# Nanobody variants against a bacterial repeat protein

The target was a bacterial repeat protein of the TIGR04076 family, possibly one domain of it.

Target sequence: MKKKNVTIILRERRGACACHRGHQVGDRFDYASERGKLCPLAMHVAFPYIDIIRYGGEAPRVRDGRILFSCPDPDVLNIFELVPEEQPDDQE

Starting nanobody, numbered sequentially along the chain: QVQLVESGGGLVQSGDSLRLSCTASGRTFGINIMGWYRQAPGKRRELVADISSEGNPFYADSVKGRFTISRDNTKDTVYLQMNSLKPEDTAVYYCNARDNEKYLQYWGKGTQVTVSS

Structure prediction before any mutation:
């Protein structure tokens, strides 16, 4: 089974405080090769949805064409999008 | 299968404006996100802006306030109005279209934008 890759994109910061990890709106993380660069708390929130996408499950939480989640830091509230890639992640 | 064709790139001076357009053709039913990425030499491709079929956009911070994305669903066309261009906006701009429910994504061949000082 080919696993799908997922791109994680920081779309918006709704909180007043800067991200401790220094993430900026527009930052892009390739899950297969760059998942260690994303804030661990944000990755914890994202992982169940990413895993559904990677194994070809029904696309989770699609609203207005997007799969969004927020980091759990109440002062930062980074809003991320998961972008499923059609091409495999090349890690098997 | 979907094909994306970009147009509107070129060489301009700092402070100038350009308008990019991208038209999708083929089996375009279900495309719900269209947008623009860019890639400068030696750099990775980065998101510039995208927009949903309902017209809700996202922008990179580096272009917010200067670039405006819009979409004509009747023509399957997305536009990027780029105002107050800077040399750091120099890149190949790629159109992107997605159907996230079916895990489908399409890319254009790119159009060069060069901003001289």
């Amino acid at each position: 089974m080919k696993k799908k890759n997922v791109t994680i994109i920081l779309r918006e910061r709704r909180g007043a405080c800067a991200c401790h990890r220094g993430h900026q709106v527009g930052d892009r993380f390739d899950y297969a090769s760059e998942r260690g660069k994303l804030c661990p708390l944000a990755m914890h929130v994202a992982f169940p949805y990413i895993d559904i996408i990677r194994y070809g499950g029904e696309a989770p939480r699609v609203r207005d064409g997007r799969i969004l989640f927020s980091c759990p830091d109440p002062d930062v509230l980074n809003i991320f999008e998961l972008v499923p890639e059609e091409q495999p992640d090349d890690q098997e | 299968q979907v094909q994306l064709v970009e147009s509107g790139g070129g060489l301009v001076q700092s402070g100038d404006s350009l308008r990019l357009s991208c038209t999708a053709s083929g089996r375009t039913f279900g495309i719900n996100i269209m947008g623009w990425y860019r890639q400068a030499p030696g750099k990775r491709r980065e998101l510039v802006a995208d927009i949903s079929s309902e017209g809700n956009p996202f922008y990179a911070d580096s272009v917010k306030g200067r670039f405006t994305i819009s979409r004509d669903n009747t023509k399957d066309t997305v536009y990027l109005q780029m105002n107050s261009l800077k040399p750091e906006d120099t890149a190949v701009y790629y159109c992107n279209a997605r159907d996230n429910e079916k895990y489908l994504q399409y890319w254009g061949k790119g159009t060069q934008v060069t901003v001289s000082s």

Every structure and effect described here was predicted by computation, and none was measured.

## Along the target's V62–R66 loop

The first variant, I33K in CDR1, was far less likely to bind, by the model, than the starting design, which served as the reference. I33 had rested against target G65 and R66, whereas the lysine variant could not be placed reliably on the target. A positive charge beside R66 may have been unwelcome, as may the loss of isoleucine's compact, branched shape.

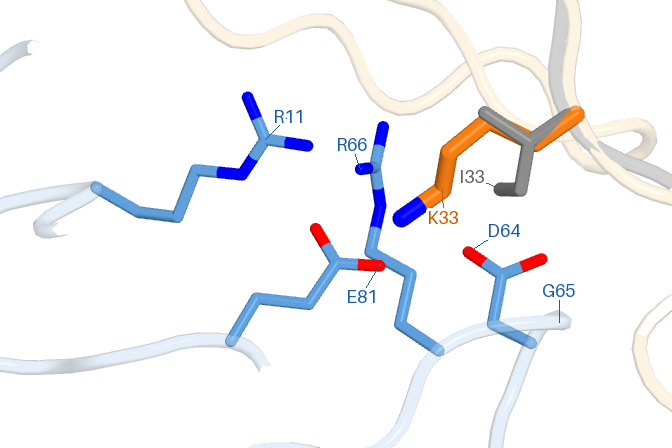
I33K laid onto the reference pose near target D64, G65 and R66, with the old side chain gray, the new one orange and target residues blue. These views use one predicted model apiece and draw its polar contacts as dashes; the text counts only contacts that most of the models share.

E101I, in CDR3, performed about as well as the reference in silico and was not kept. Glutamate and isoleucine both lay against target V62. That contact apparently needed no charge, and gained nothing from a more hydrophobic partner.

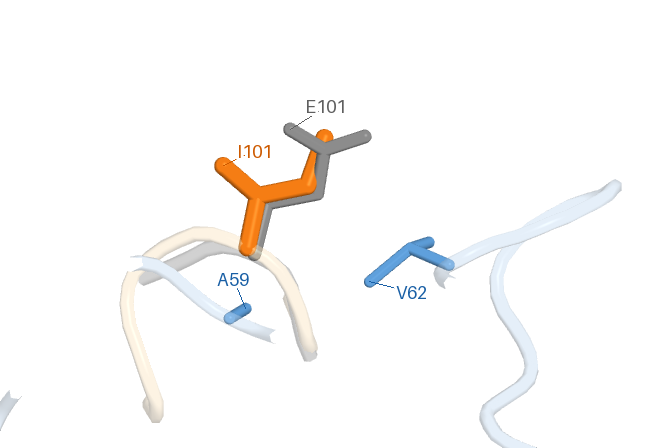
E101I with target A59 and V62.

The CDR2 edit S52Y was expected to reduce affinity sharply. The small hydroxyl side chain of S52 had hydrogen-bonded to target D64, and with tyrosine no dependable complex emerged. Tyrosine also has a hydroxyl, but carries it on a large ring that probably could not fit so close to the target loop.

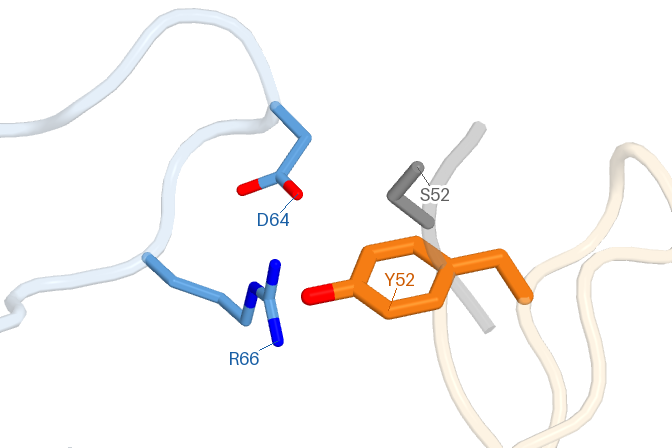
S52Y with target D64 and R66.

## CDR3 and the target's E81–E86 stretch

R98Q underperformed the reference in silico. Binder R98 had formed a salt bridge with target E81 and touched V83, while lying near the like charges of target R11 and R66. Glutamine kept the V83 contact and removed the repulsion, but gave up the salt bridge. Nearby contacts shifted too, with binder E101 leaving target V62 and binder W107 reaching target E86. On balance, the pairing with E81 seemed worth more than the repulsion cost.

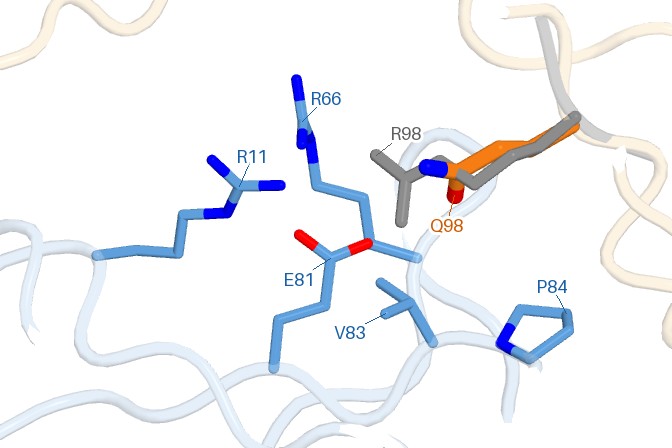
R98Q among target R11, R66, E81 and V83.

With L104R, the nanobody was less likely to bind, by the model. L104 had no consistent contact with the target, and arginine only grazed target E86, so the opposite charges produced no salt bridge. The contacts did not explain the decline, though leucine may have helped support CDR3.

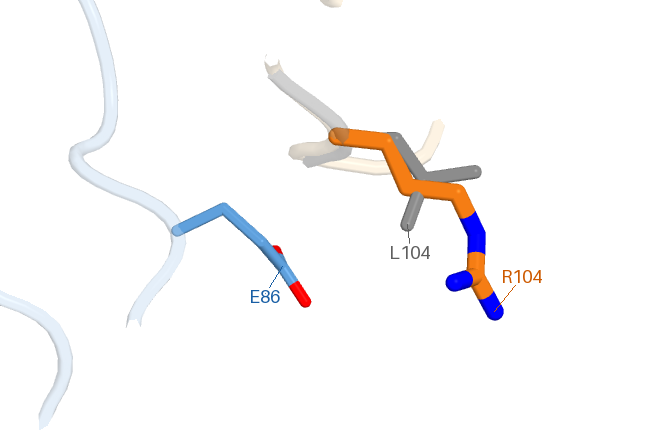
L104R with target E86.

Q105N was expected to enhance affinity, and this variant became the reference. Q105 had hydrogen-bonded to target E85. Asparagine, one methylene shorter, bonded to the backbone of E85 and lay against both E85 and E86. Binder framework residue Y37 also gained a hydrogen bond and close contact with E86, although binder L47 lost touch with target R11. The shorter amide plausibly let this acidic loop settle closer to the nanobody.

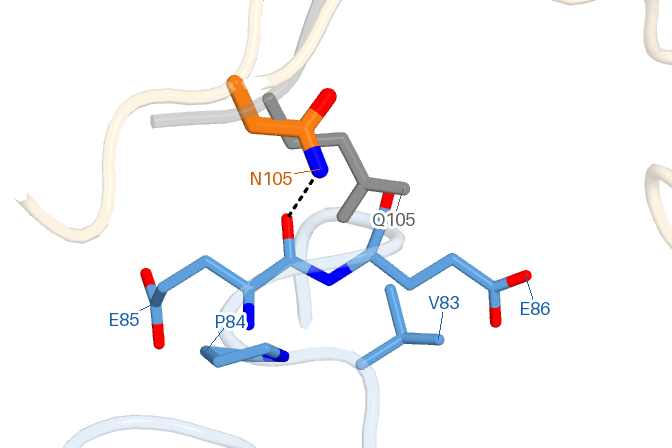
Q105N beside target V83, P84, E85 and E86.

## CDR2 facing target R11 and R66

Added on top of Q105N, F58M outperformed the reference in silico and was carried forward. Methionine touched the same target residues as phenylalanine, R11 and R66, so the visible gains lay around it. Binder L47 returned to R11, D50 gained a backbone hydrogen bond with R66, and S52 moved snugly against target D64. A flexible side chain may have fitted along the arginines better than a rigid ring, allowing its neighbors to close in.

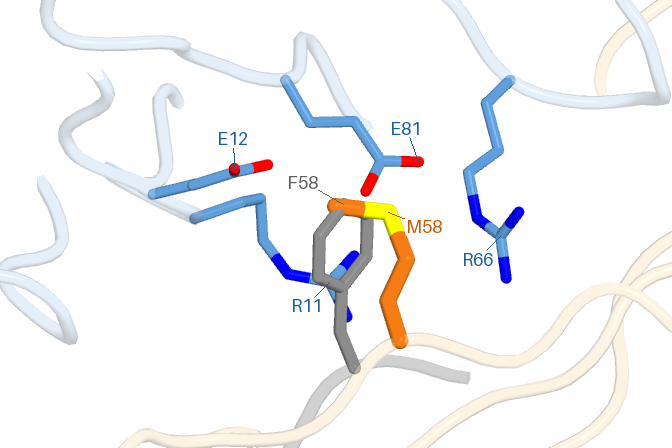
F58M with target R11, E12, R66 and E81.

The D50Y variant was much less likely to bind, by the model, than this new reference. Binder D50 had formed salt bridges with target R11 and R66, besides its backbone hydrogen bond, despite the nearby negative charge of target E81. With tyrosine, the model found no trustworthy binding arrangement. The edit removed the charge and added bulk, and either could have disrupted the site.

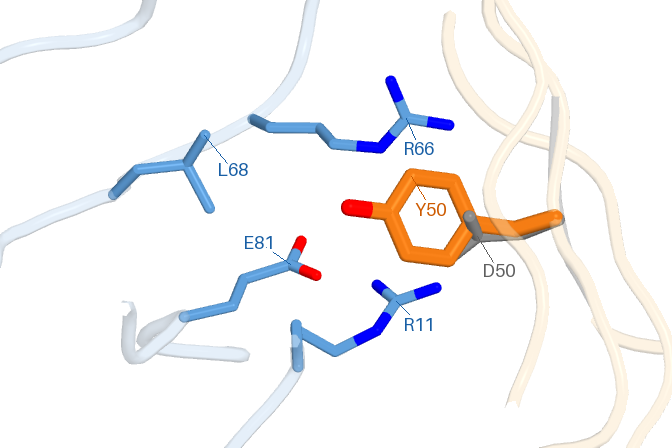
D50Y laid onto the reference pose near target R11, R66, L68 and E81.

Removing a hydroxyl with Y59F was expected to reduce affinity. Y59 had only brushed target R11, and phenylalanine made no lasting contact. The backbone hydrogen bond between binder D50 and target R66 also disappeared. With so little direct contact at stake, an indirect effect on how CDR2 sat seemed the likelier cause.

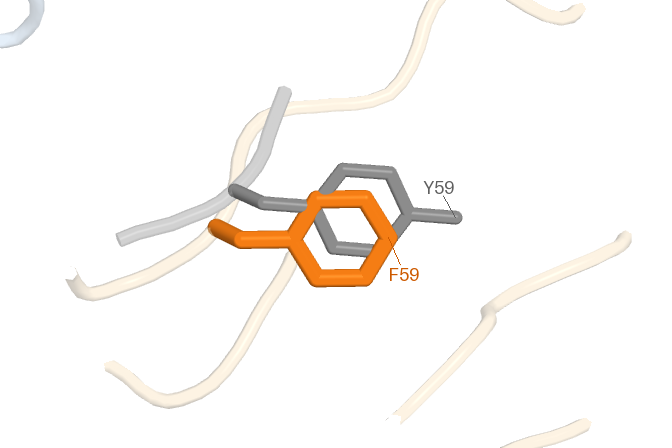
Y59F, with no target residue close enough to be drawn.

## The CDR3 patch near target K4 and I53

Y103S underperformed by a wide margin in silico. Binder Y103 had nestled among target K4, I53, G56, A59 and P84, hydrogen-bonding to the backbone of G57 and A59. Serine replaced all of this with a hydrogen bond to K4, and binder Y37 lost its hold on target E86. Small gains elsewhere, such as binder N100 meeting target I67, did not compensate. The site appeared to need a ring that fills the space and carries a hydroxyl to the loop backbone.

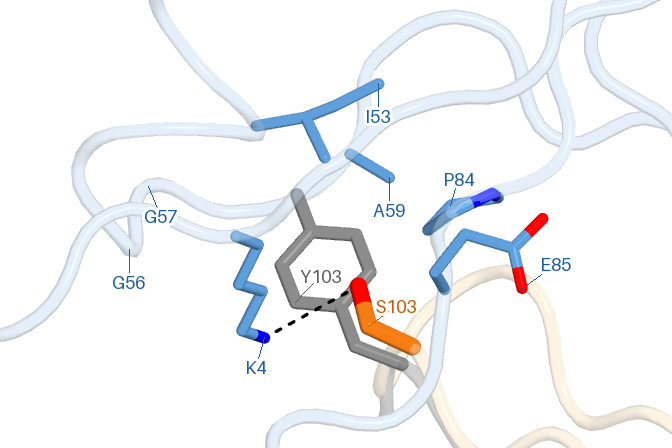
Y103S with target K4, I53, G56, G57, A59 and P84.

## CDR2 and CDR1 around target D64–R66

A steep drop in affinity was expected from D50R. The aspartate's salt bridges with target R11 and R66 gave way to a complex that could not be modelled with confidence. Arginine might in principle have paired with target E81, but it also brought a long, positive side chain between the target's arginines, where crowding and repulsion were both likely.

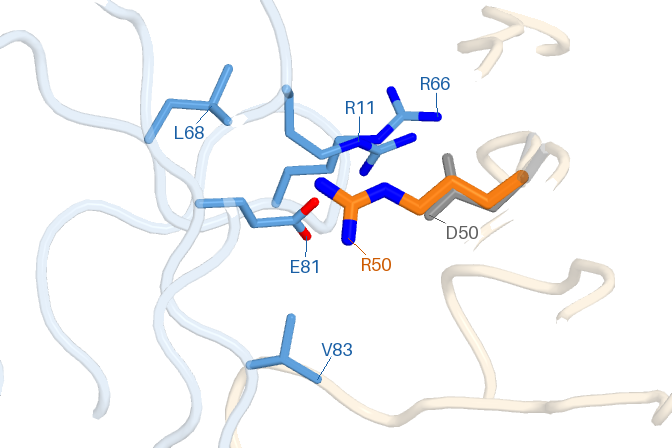
D50R laid onto the reference pose near target R11, R66 and E81.

S52N made binding far less likely, by the model. Asparagine still touched target D64, but its hydrogen bond now went to that residue's backbone. Around it, binder E54 lost contact with D64, N56 lost its hydrogen bond to D64, and D50 lost its backbone bond to target R66. Together with S52Y, this suggested that even a modestly larger side chain unsettles the fit of CDR2.

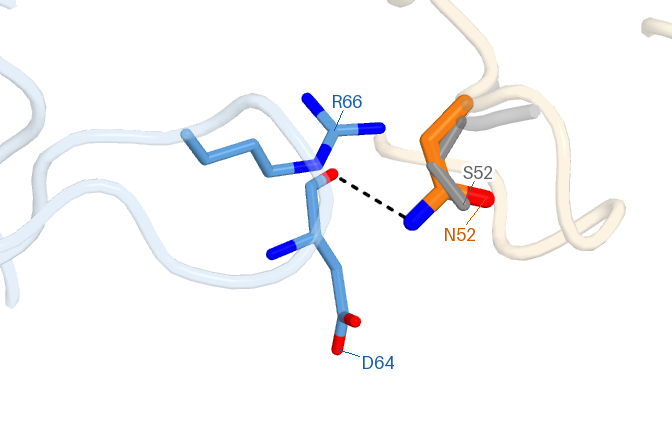
S52N beside target D64 and R66.

The isomeric swap I33L underperformed in silico. Leucine kept the contact with target R66 but not with G65. Farther away, binder Y37 let go of target E86 and binder R45 lost a backbone hydrogen bond with target R28, while binder R98 gained one to the backbone of target P84. Since both leucine and lysine fell short, isoleucine's branching close to the backbone probably mattered, beyond hydrophobicity alone.

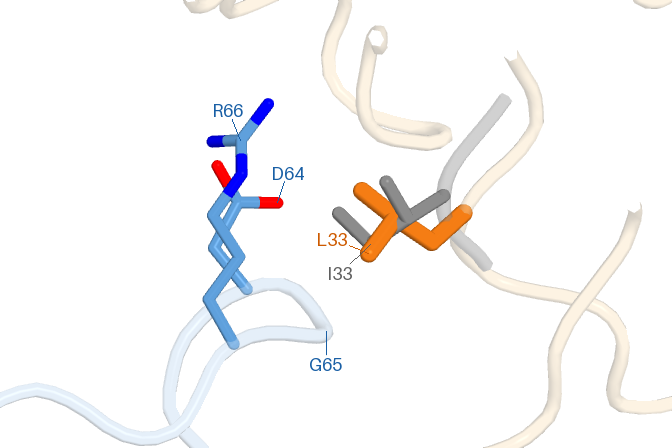
I33L with target D64, G65 and R66.

For D50E, the model rated binding as far less likely. Glutamate preserved the charge that D50 had used to pair with target R11 and R66, yet the variant had no reliable placement. Negative charge alone was therefore not enough. The extra methylene may have pushed the carboxylate out of position, or toward the like charge of target E81.

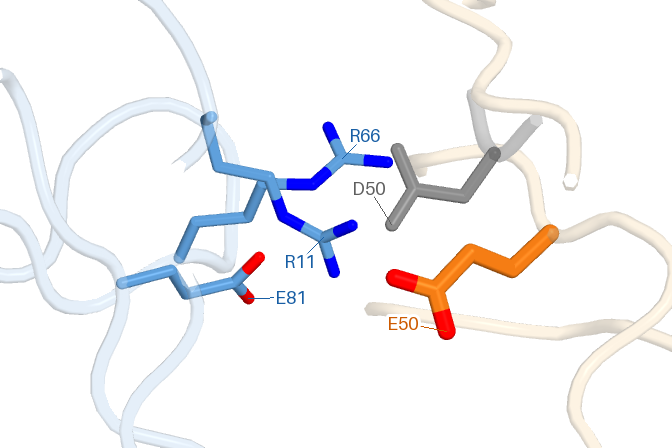
D50E with target R11, R66 and E81.

## CDR3 around target P84 and E85

N105L was expected to reduce affinity greatly. Leucine, similar in size to asparagine, still lay against target E85 but could not hydrogen-bond to its backbone through the side chain. The contacts of binder Y37 with target E86 and the backbone bond from binder D50 to target R66 vanished as well. Alongside Q105N, this pointed to a need for both short reach and a polar end.

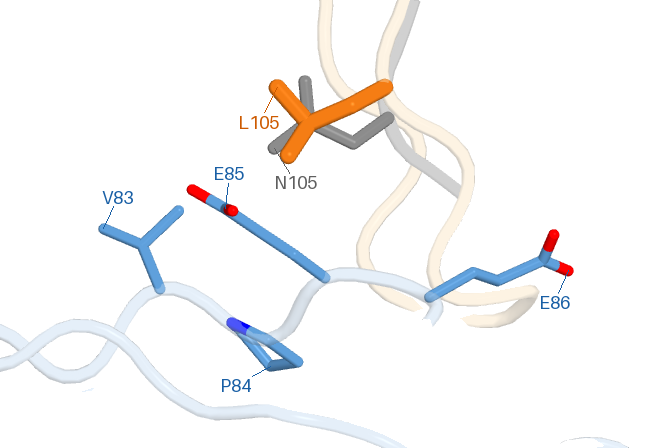
N105L beside target V83, P84, E85 and E86.

In silico, Y103P underperformed severely. The tyrosine had spanned the patch from target I53 to P84, and without it no credible complex was obtained. Proline could neither fill that space nor reach the backbone of target G57 and A59, and its constrained ring may also have bent CDR3.

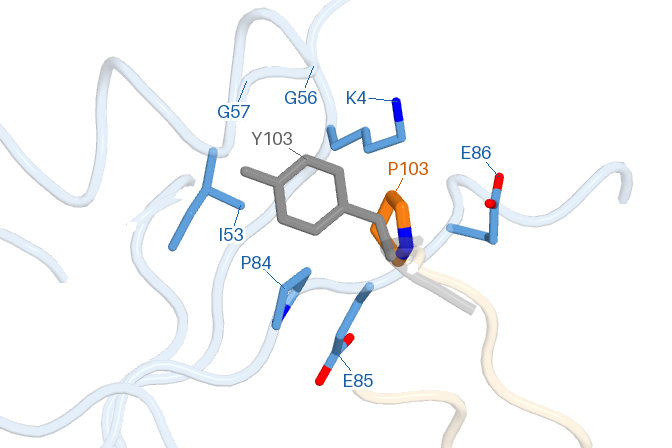
Y103P with target K4, I53, G56, G57 and P84.

At the same position, Y103D was also much less likely to bind, by the model. Aspartate made salt bridges with target K4 and R61 and still touched P84. However, tyrosine's other contacts and its hydrogen bonds to the loop backbone were gone, and binder Y37 again parted from target E86. New charge pairs apparently could not replace a well-seated aromatic ring.

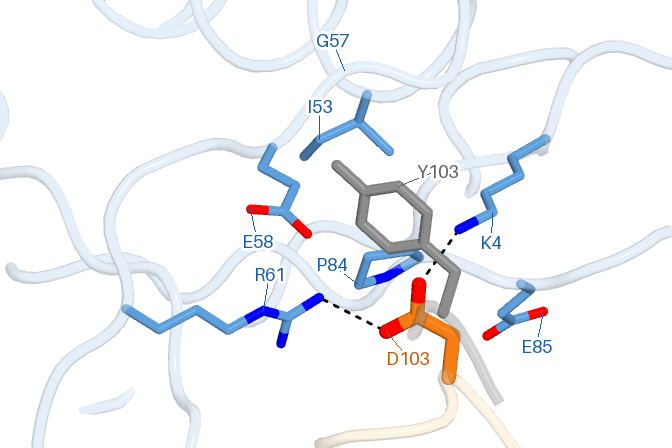
Y103D with target K4, I53, R61 and P84.

## CDR2 near target R11

Y59Q was expected to lower affinity. Like tyrosine, glutamine made only glancing contact with target R11. Binder Y37 lost its interactions with target E86, while binder R98 moved away from the like charge of R11. Local contacts explained little, but the shortfall of both phenylalanine and glutamine suggested that tyrosine's ring and hydroxyl together help support the binder.

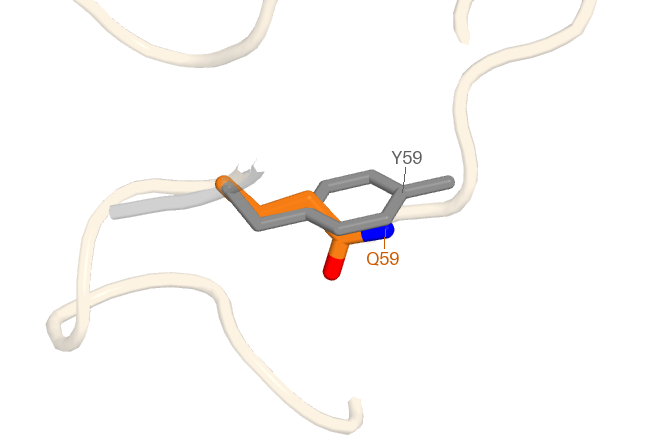
Y59Q, with no target residue near enough to be shown.

D50W underperformed the reference heavily in silico. Tryptophan could not reproduce the aspartate's salt bridges with target R11 and R66, and the model gave no convincing complex. Every replacement tried here was larger than aspartate and fared similarly, whether acidic, basic or aromatic, which was consistent with a tight site suited to a short acid.

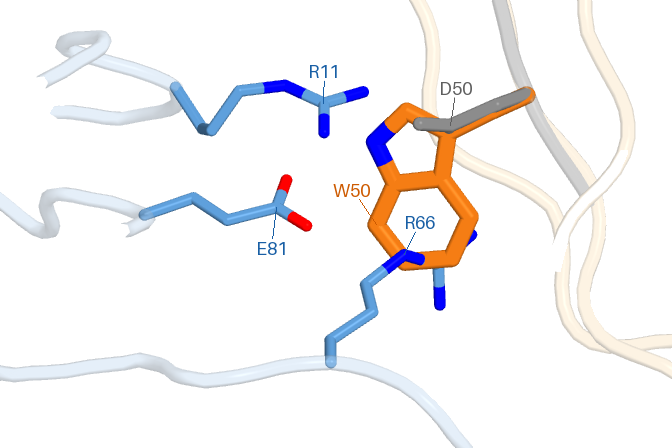
D50W laid onto the reference pose near target R11, R66 and E81.

## The resulting design and the target's preferences

The best design overall carried F58M/Q105N. It far outperformed the starting nanobody in silico, although its predicted interface was only moderately confident.

Final sequence: QVQLVESGGGLVQSGDSLRLSCTASGRTFGINIMGWYRQAPGKRRELVADISSEGNPMYADSVKGRFTISRDNTKDTVYLQMNSLKPEDTAVYYCNARDNEKYLNYWGKGTQVTVSS

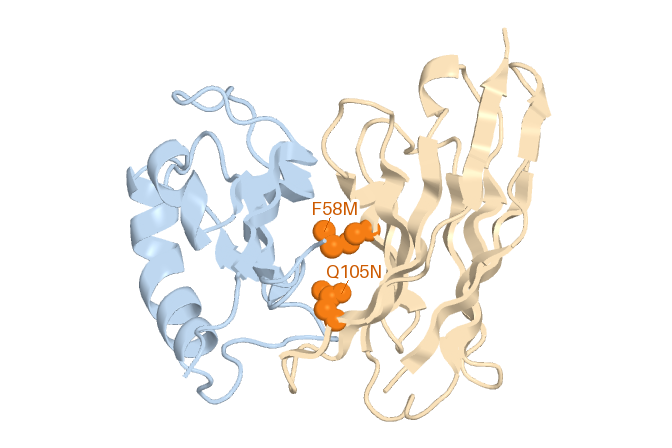
The whole final complex, with the target pale blue, the binder pale orange and the side chains that differ from the start as orange spheres.

Around target R11 and the D64–R66 loop, the predictions favored a close fit. The preferred binder residues were aspartate at 50 to pair with R11 and R66, flexible methionine at 58 to lie along those arginines, small serine at 52 to hydrogen-bond with D64, and isoleucine at 33 against G65 and R66. Tyrosine was preferred at 59 despite its marginal contact.

In CDR3, the predictions favored tyrosine at 103 to fill the patch formed by target K4, I53, the G56–A59 loop and P84. They also favored arginine at 98 opposite target E81, and a short amide at 105 to bond with the backbone of target E85, with binder Y37 engaging target E86 alongside. Position 101 accepted glutamate and isoleucine about equally.

The changes to avoid, by the model, were larger side chains at binder positions 50 and 52, loss of the aromatic ring at 103, a nonpolar side chain at 105, and positive charge at 33 or 104. Even conservative swaps were disfavored where they altered the reach or branching of a residue that already fitted closely, as with D50E and I33L.